The target is a response regulator from Oligoflexus sp.

Target sequence: MIGEFIILAQSIFWREHFNRQLYRRGCQVNFLFVDDEPEILEWYVDLFRFMAPEAKLTMAADGRAALESCRSTHFSLIVTDCNMPNMDGMEFIRHLRSEDNLSRAAPVIIASGRDLPMDFIAKYDNVHEIQKPIHGQILLKLSSKLTKIPIF

Starting minibinder: MSLEDFSEEELIFFAKVYAKSAISAFDDLVEATESGNPEYSVRALRRAMRFLSELKEVIEELLRRKAQ

Predicted starting complex, target first:
């Protein structure tokens, strides 16, 4: 009991200290979620609200809107679906890495069924595949690793 | 990676996140229903159910470990 409270209190203290250091250095943490299904975007927002409460969460309905957001904002993490209308996730990543924008090197998690080519992942730096169906614990663990934001 | 690969501390954290996220989704459901907006009510309900499904899997794994 007492040890559990001390561990919890220490965890809360370190999370608050880390967040203050980010704010003091003038860093705004921004995450981008890209999916043409509004229900999925809402699920991401609910999930990440508790992982990174100080992060600004941006949503885009396709790769074209996502790319436009990347021109005006530096994102610390991008999570995108593969199959989307107008510009799919693979096309989005190609443009993101080749065109001038503020998120050109951002870590990207791409959610796919089973149709991503092996050579696509190898071709682009800092692109990470996650298999559908997306489990929140796997997504949060990978996101924490890529952003260096501790989840606990 | 499977739930078996996570520590007990990690599983407890994920359970907390899923429970809080489900509560938030149910709050959205109530608001949408009171506003007469059944399309948003269904979306919020589906989101809540997804979080509850993930929560159930995490709790069942914690229970499985306690039974060992």
């Amino acid at each position: 009991m007492i040890g559990e409270f001390i561990i919890l209190a220490q965890s809360i203290f370190w999370r608050e200290h880390f967040n203050r250091q980010l704010y003091r250095r003038g860093c705004q943490v921004n995450f981008l979620f890209v999916d043409d299904e509004p229900e999925i975007l809402e699920w991401y927002v609910d999930l990440f609200r508790f992982m990174a409460p100080e992060a600004k969460l941006t949503m885009a309905a396709d790769g074209r809107a996502a790319l436009e957001s990347c021109r005006s904002t530096h994102f610390s993490l991008i999570v995108t679906d593969c199959n989307m209308p107008n510009m799919d996730g693979m096309e989005f990543i190609r443009h993101l890495r080749s065109e001038d924008n503020l998120s050109r090197a951002a870590p990207v998690i791409i959610a796919s069924g089973r149709d991503l080519p092996m050579d696509f992942i190898a071709k682009y730096d800092n692109v990470h595949e996650i298999q559908k169906p997306i489990h929140g614990q796997i997504l949060l663990k990978l996101s924490s690793k890529l952003t260096k934001i501790p989840i606990f | 990676m499977s739930l078996e690969d996570f520590s007990e501390e990690e599983l407890i954290f994920f359970a907390k996140v899923y429970a809080k996220s489900a509560i938030s989704a149910f709050d959205d459901l109530v608001e949408a229903t009171e506003s007469g907006n059944p399309e948003y009510s269904v979306r919020a309900l589906r989101r809540a159910m997804r979080f509850l499904s993930e929560l159930k899997e995490v709790i069942e794994e914690l229970l499985r470990r306690k039974a060992q």

All structures and binding outcomes described here come from computation, and none has been measured.

## Mutant 1: F6L

Phe6, in a loop near the binder's N-terminus, rests against the target's Gln137 and Lys141. With leucine there, predicted affinity decreases sharply. Leu6 reaches the same two residues, but the binder's Tyr18 and Ser21 lose their packing with the target's Leu47 and Phe50, respectively. The broad aromatic ring may help seat the first helix in a way that leucine cannot.

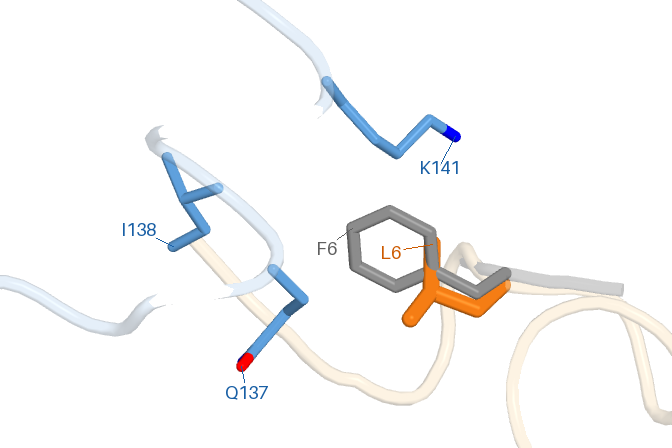
F6L beside the target's Gln137, Ile138 and Lys141, with the old side chain in gray, the new one in orange and target residues in blue. Only one of the repeated predictions is pictured each time, with dashes for its possible hydrogen bonds; the text follows the consensus of the predictions, so the two can differ.

## Mutant 2: F51H

On the binder's second helix, Phe51 lies against the target's Trp43, Asp46 and Leu47. The histidine mutant outperforms the starting design in silico and becomes the running best. His51 keeps all three contacts and adds a hydrogen bond to Asp46. A polar ring probably suits this partly greasy, partly charged spot because it can pack while also giving the carboxylate a partner.

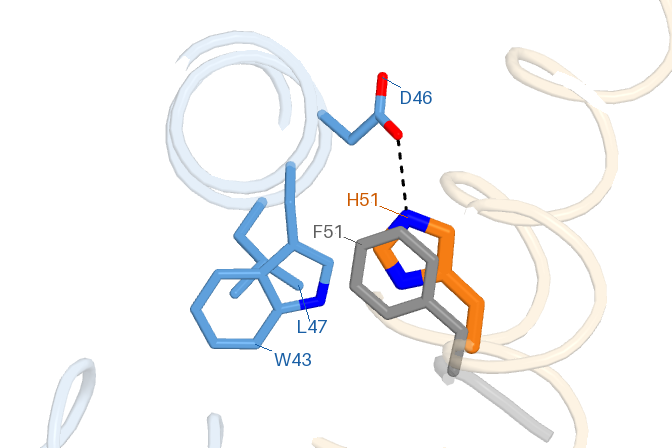
F51H with the target's Trp43, Asp46 and Leu47.

## Mutant 3: K16D

Lys16, on the binder's first helix, has no lasting contact with the target. Swapping it for aspartate increases predicted affinity, so K16D joins F51H in the running best. Asp16 makes no steady contact either, although the binder's Phe13 now reaches the target's Met51. The target's Arg15 is nearby, and trading a positive charge for a negative one may make the approach more favorable.

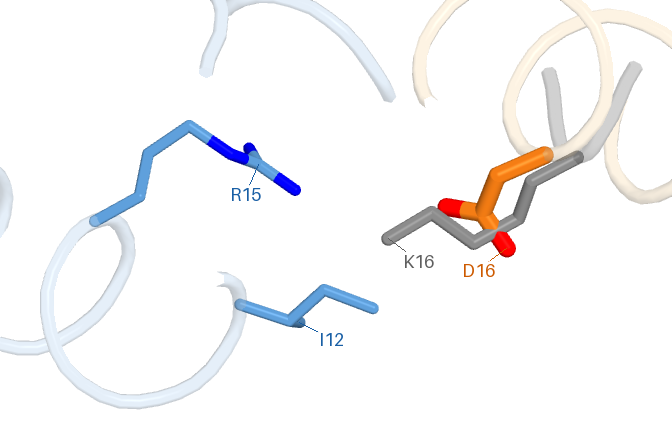
K16D with the target's Ile12 and Arg15.

## Mutant 4: E54Q

In the running best, Glu54 of the second helix hydrogen-bonds to the backbone of the target's Gly136. Glutamine has nearly the same shape but no charge, and this mutant underperforms by a wide margin in silico. The hydrogen bond survives, so the contacts do little to explain the drop. Gly136 begins a target helix, where exposed backbone NH groups tend to favor a negative charge, and that may be what glutamine lacks.

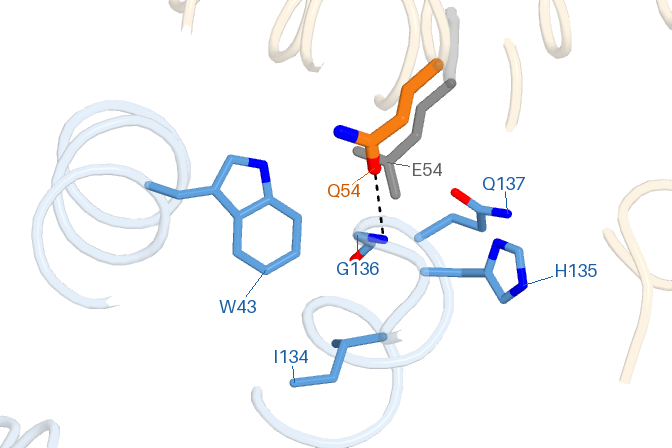
E54Q with the target's Trp43, Ile134, His135, Gly136 and Gln137.

## Mutant 5: R43I

The binder's Arg43, on the second helix, leans on the target's Pro38 and Glu39 and forms a salt bridge with Glu42. Predicted affinity decreases when isoleucine takes its place. Ile43 touches only Glu39, and the binder's Ser21 and Ser24 slip off the target's Phe50. A branched hydrophobic group is likely a poor neighbor for this acidic patch.

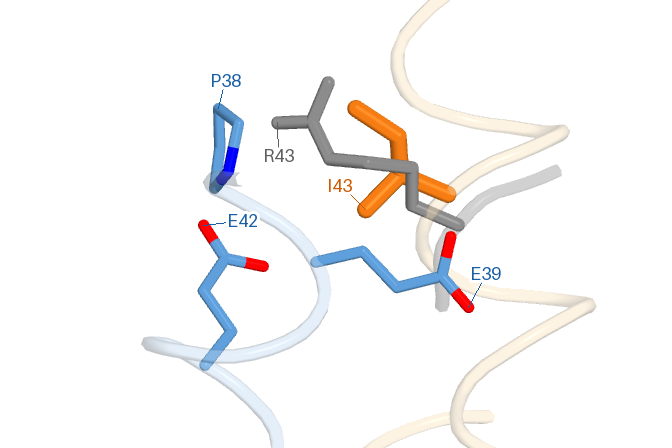
R43I with the target's Pro38, Glu39 and Glu42.

## Mutant 6: R50K

Arg50, further along the same helix, lies on the target's Trp43 and hydrogen-bonds to the backbone of Ile134. Lysine preserves the charge, yet the mutant underperforms the running best in silico. Lys50 still meets Trp43 but loses the backbone bond, suggesting that arginine's reach and spread of hydrogen-bond donors matter here.

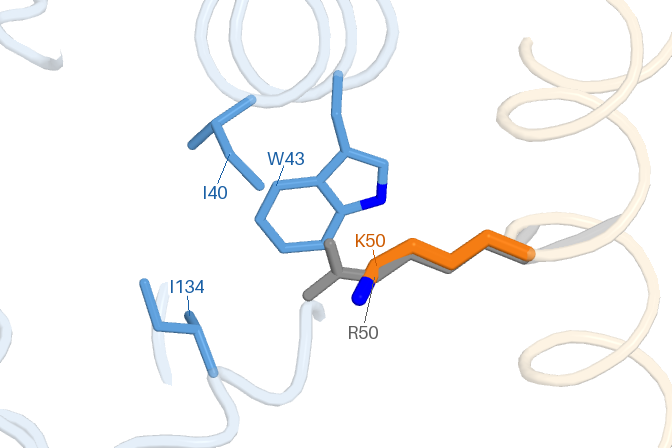
R50K with the target's Ile40, Trp43 and Ile134.

## Mutant 7: R43S

This substitution puts serine in place of the binder's Arg43, which contacts the target's Pro38, Glu39 and Glu42. Predicted affinity is essentially unchanged, and arginine stays. Ser43 only grazes the two glutamates, so the salt bridge appears dispensable. The isoleucine result more likely reflects what was added than what was removed.

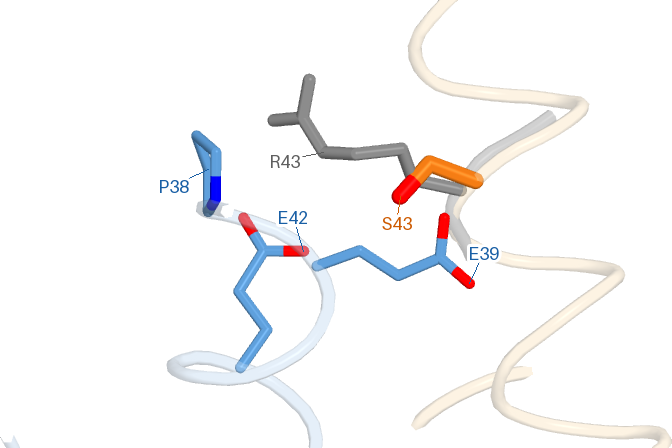
R43S with the target's Pro38, Glu39 and Glu42.

## Mutant 8: R43Y

Tyrosine is next to replace the binder's Arg43 beside the target's Pro38, Glu39 and Glu42. In silico, it underperforms the running best. Like isoleucine, Tyr43 keeps only the Glu39 contact. Together, the three substitutions suggest that this site accepts a flexible cation or a small polar group more readily than a bulky, largely nonpolar one.

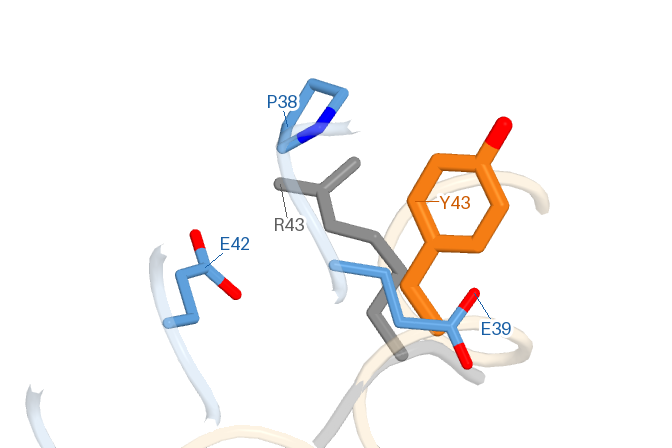
R43Y with the target's Pro38, Glu39 and Glu42.

## Mutant 9: E57D

Glu57 sits on the binder's second helix without a steady target partner. Shortening it to aspartate leaves predicted affinity about where it was, and the substitution is not kept. Asp57 also stays clear of the target, as fits a conservative change outside the interface.

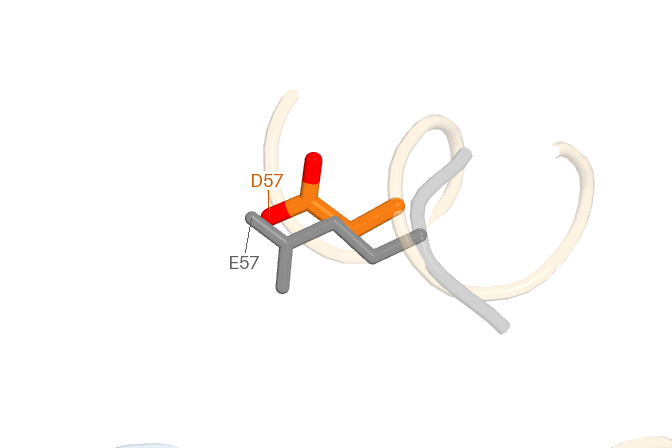
E57D, with no target residue close enough to be drawn.

## Mutant 10: E39P

The binder's own Glu39, early in its second helix, makes no regular contact with the target. The proline mutant performs on a par with the running best in silico and is not carried forward. Pro39 finds no partner either. Proline often disrupts helices, but it is usually tolerated in the first turn, which may explain the result.

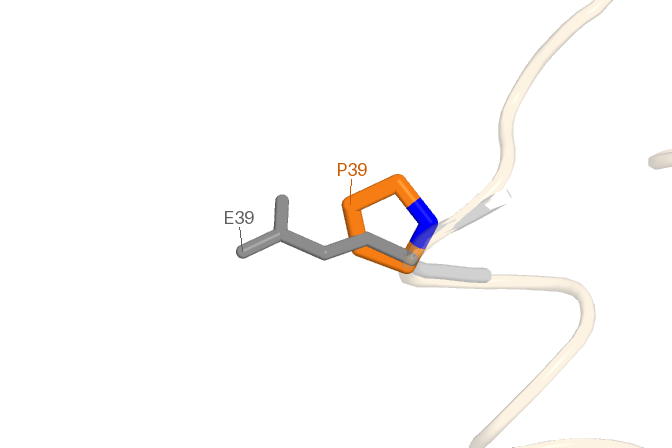
E39P, with the old binder laid onto the new pose and no target residue close enough to be drawn.

## Mutant 11: K20R

Lys20, on the binder's first helix, lies across the target's Phe50. Arginine brings no appreciable change in predicted affinity, so lysine remains. Arg20 covers the same ring, and either long, positively charged side chain seems adequate for the job.

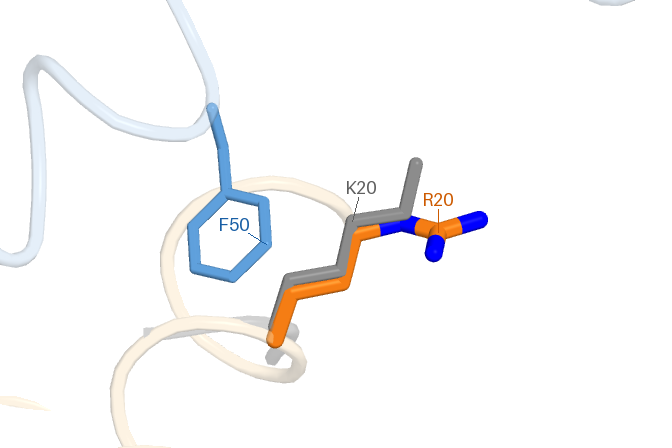
K20R with the target's Phe50.

## Mutant 12: H51F

The binder's His51 touches the target's Trp43, Asp46 and Leu47 and hydrogen-bonds to Asp46. Restoring phenylalanine, now with Asp16 present, decreases predicted affinity. Phe51 has the same three neighbors but cannot form that bond. Histidine is thus favored with either residue at binder position 16, which supports the value of a polar ring here.

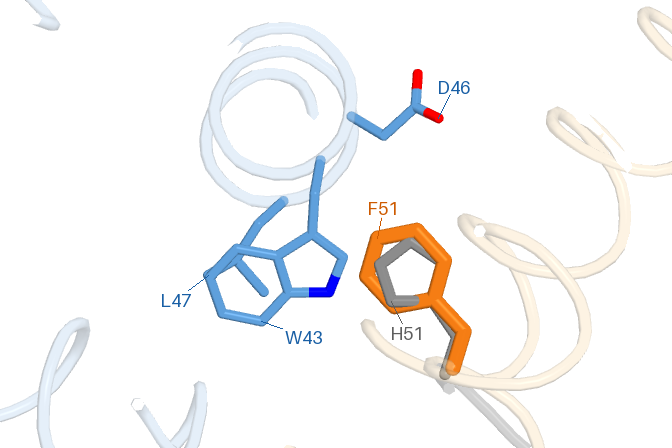
H51F with the target's Trp43, Asp46 and Leu47.

## Mutant 13: E9D

Near the start of the binder's first helix, Glu9 rests on the target's C-terminal Phe152. The aspartate mutant roughly matches the running best in silico and is set aside. Asp9 still reaches Phe152, although the binder's Glu10 no longer does. Side-chain length seems to matter little at this edge of the interface.

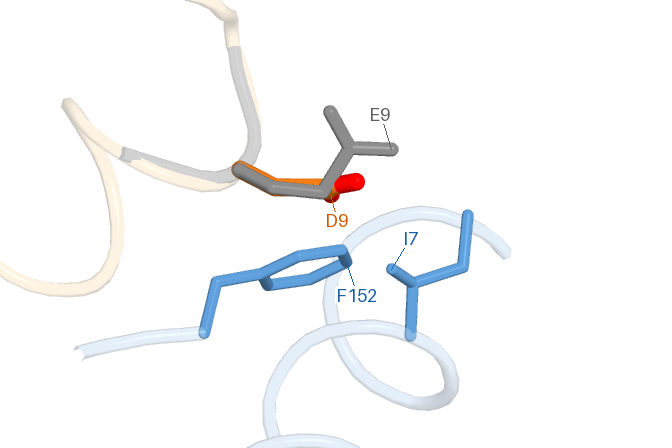
E9D with the target's Ile7 and Phe152.

## Mutant 14: F14N

Phe14, on the binder's first helix, nestles against the target's Gln137, Leu140 and Ile151. With asparagine, predicted affinity decreases. Asn14 retains Gln137 but loses both hydrophobic partners, probably because a short, polar amide can neither fill the space nor match its greasy lining.

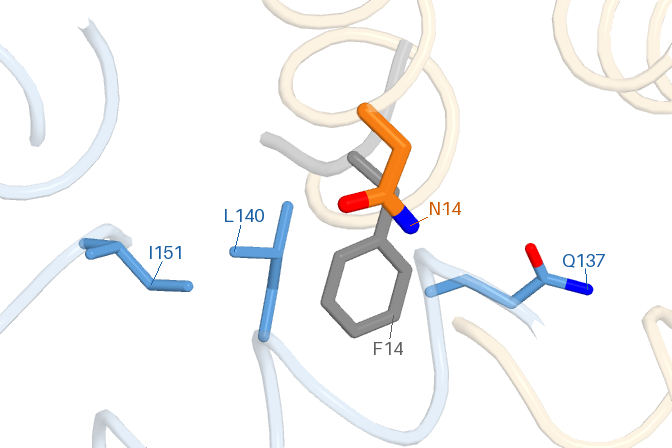
F14N with the target's Gln137, Leu140 and Ile151.

## Mutant 15: S21D

The binder's Ser21, midway along the first helix, fits against the target's Asp46 and Phe50 and hydrogen-bonds to the Asp46 backbone. An aspartate here underperforms badly in silico. Asp21 keeps both neighbors and gains a salt bridge to the target's Arg49, but the backbone bond goes, and the binder's Phe13 loses the target's Met51 and Ile151. Pressing a carboxylate against Asp46 and an aromatic ring likely costs more than the salt bridge returns.

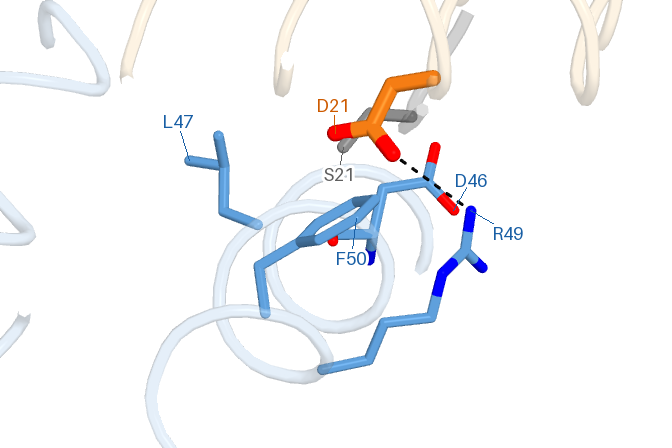
S21D with the target's Asp46, Leu47, Arg49 and Phe50.

## Mutant 16: S21G

Glycine removes the side chain that the binder's Ser21 sets against the target's Asp46 and Phe50. The decrease in predicted affinity is large. Gly21 hardly reaches either residue, and the binder's Ser24 also comes away from Phe50. Lost packing may be responsible, along with glycine's tendency to loosen a helix.

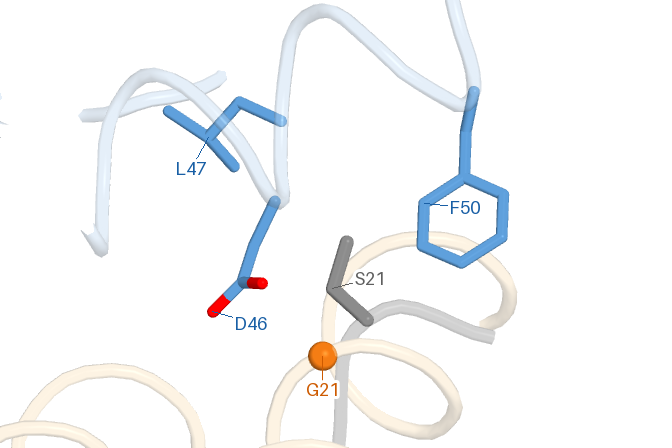
S21G with the target's Asp46, Leu47 and Phe50.

## Mutant 17: S21A

Alanine takes away only the hydroxyl of the binder's Ser21, the group that bonds to the target's Asp46 backbone. Predicted affinity holds about level, and the running best keeps serine. Ala21 sits against both Asp46 and Phe50 without the hydrogen bond. Alongside aspartate and glycine, this suggests that a small, uncharged side chain filling the gap matters more than the bond does.

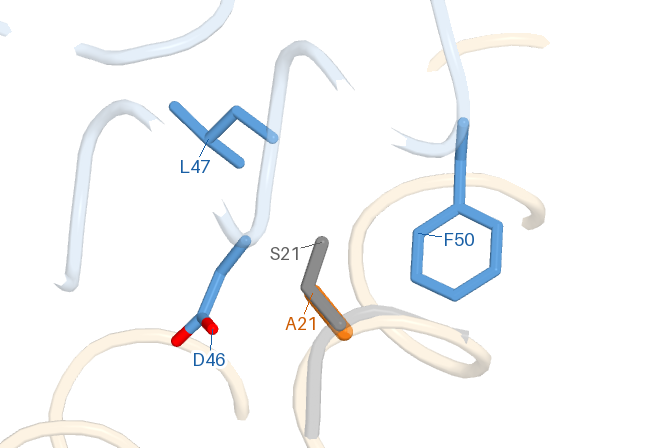
S21A with the target's Asp46, Leu47 and Phe50.

## What this target wants

The best design overall carries K16D+F51H. It far outperforms the starting design in silico, and its interface is modelled with confidence.

Final sequence: MSLEDFSEEELIFFADVYAKSAISAFDDLVEATESGNPEYSVRALRRAMRHLSELKEVIEELLRRKAQ

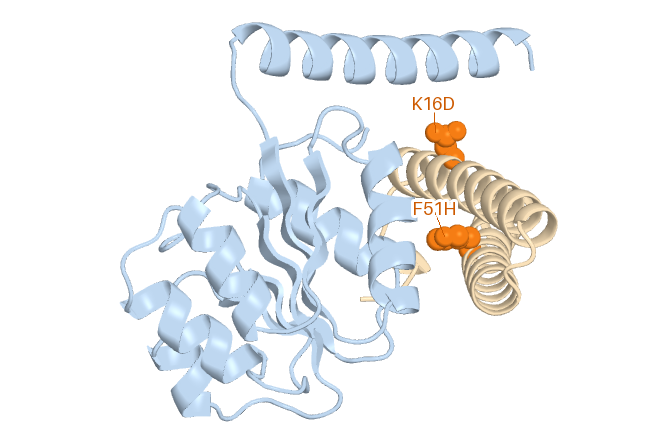
The whole final complex, with the target in pale blue, the binder in pale orange and the side chains that differ from the start as orange spheres.

On the binder's N-terminal loop and first helix, the predictions favor aromatic packing: Phe6 against the target's Gln137 and Lys141, and Phe14 against Leu140 and Ile151. The binder's Phe13, Val17 and Tyr18 extend this surface across the target's Met51, Phe50 and Leu47, though they were never varied. Binder position 21 calls for a small neutral side chain, serine or alanine, and position 16 does better with aspartate than lysine.

On the second helix, the predictions favor specific polar partners: His51 for the target's Asp46, Arg50 for Trp43 and the Ile134 backbone, and a charged Glu54 for the Gly136 backbone. Binder positions 9, 20, 39 and 57 tolerate the substitutions tried, and position 43 accepts arginine or serine.

The changes to avoid, by these predictions, are shrinking the binder's aromatics at 6 or 14, putting aspartate or glycine at 21, and placing bulky hydrophobic groups at 43. Even the seemingly mild R50K and E54Q are disfavored.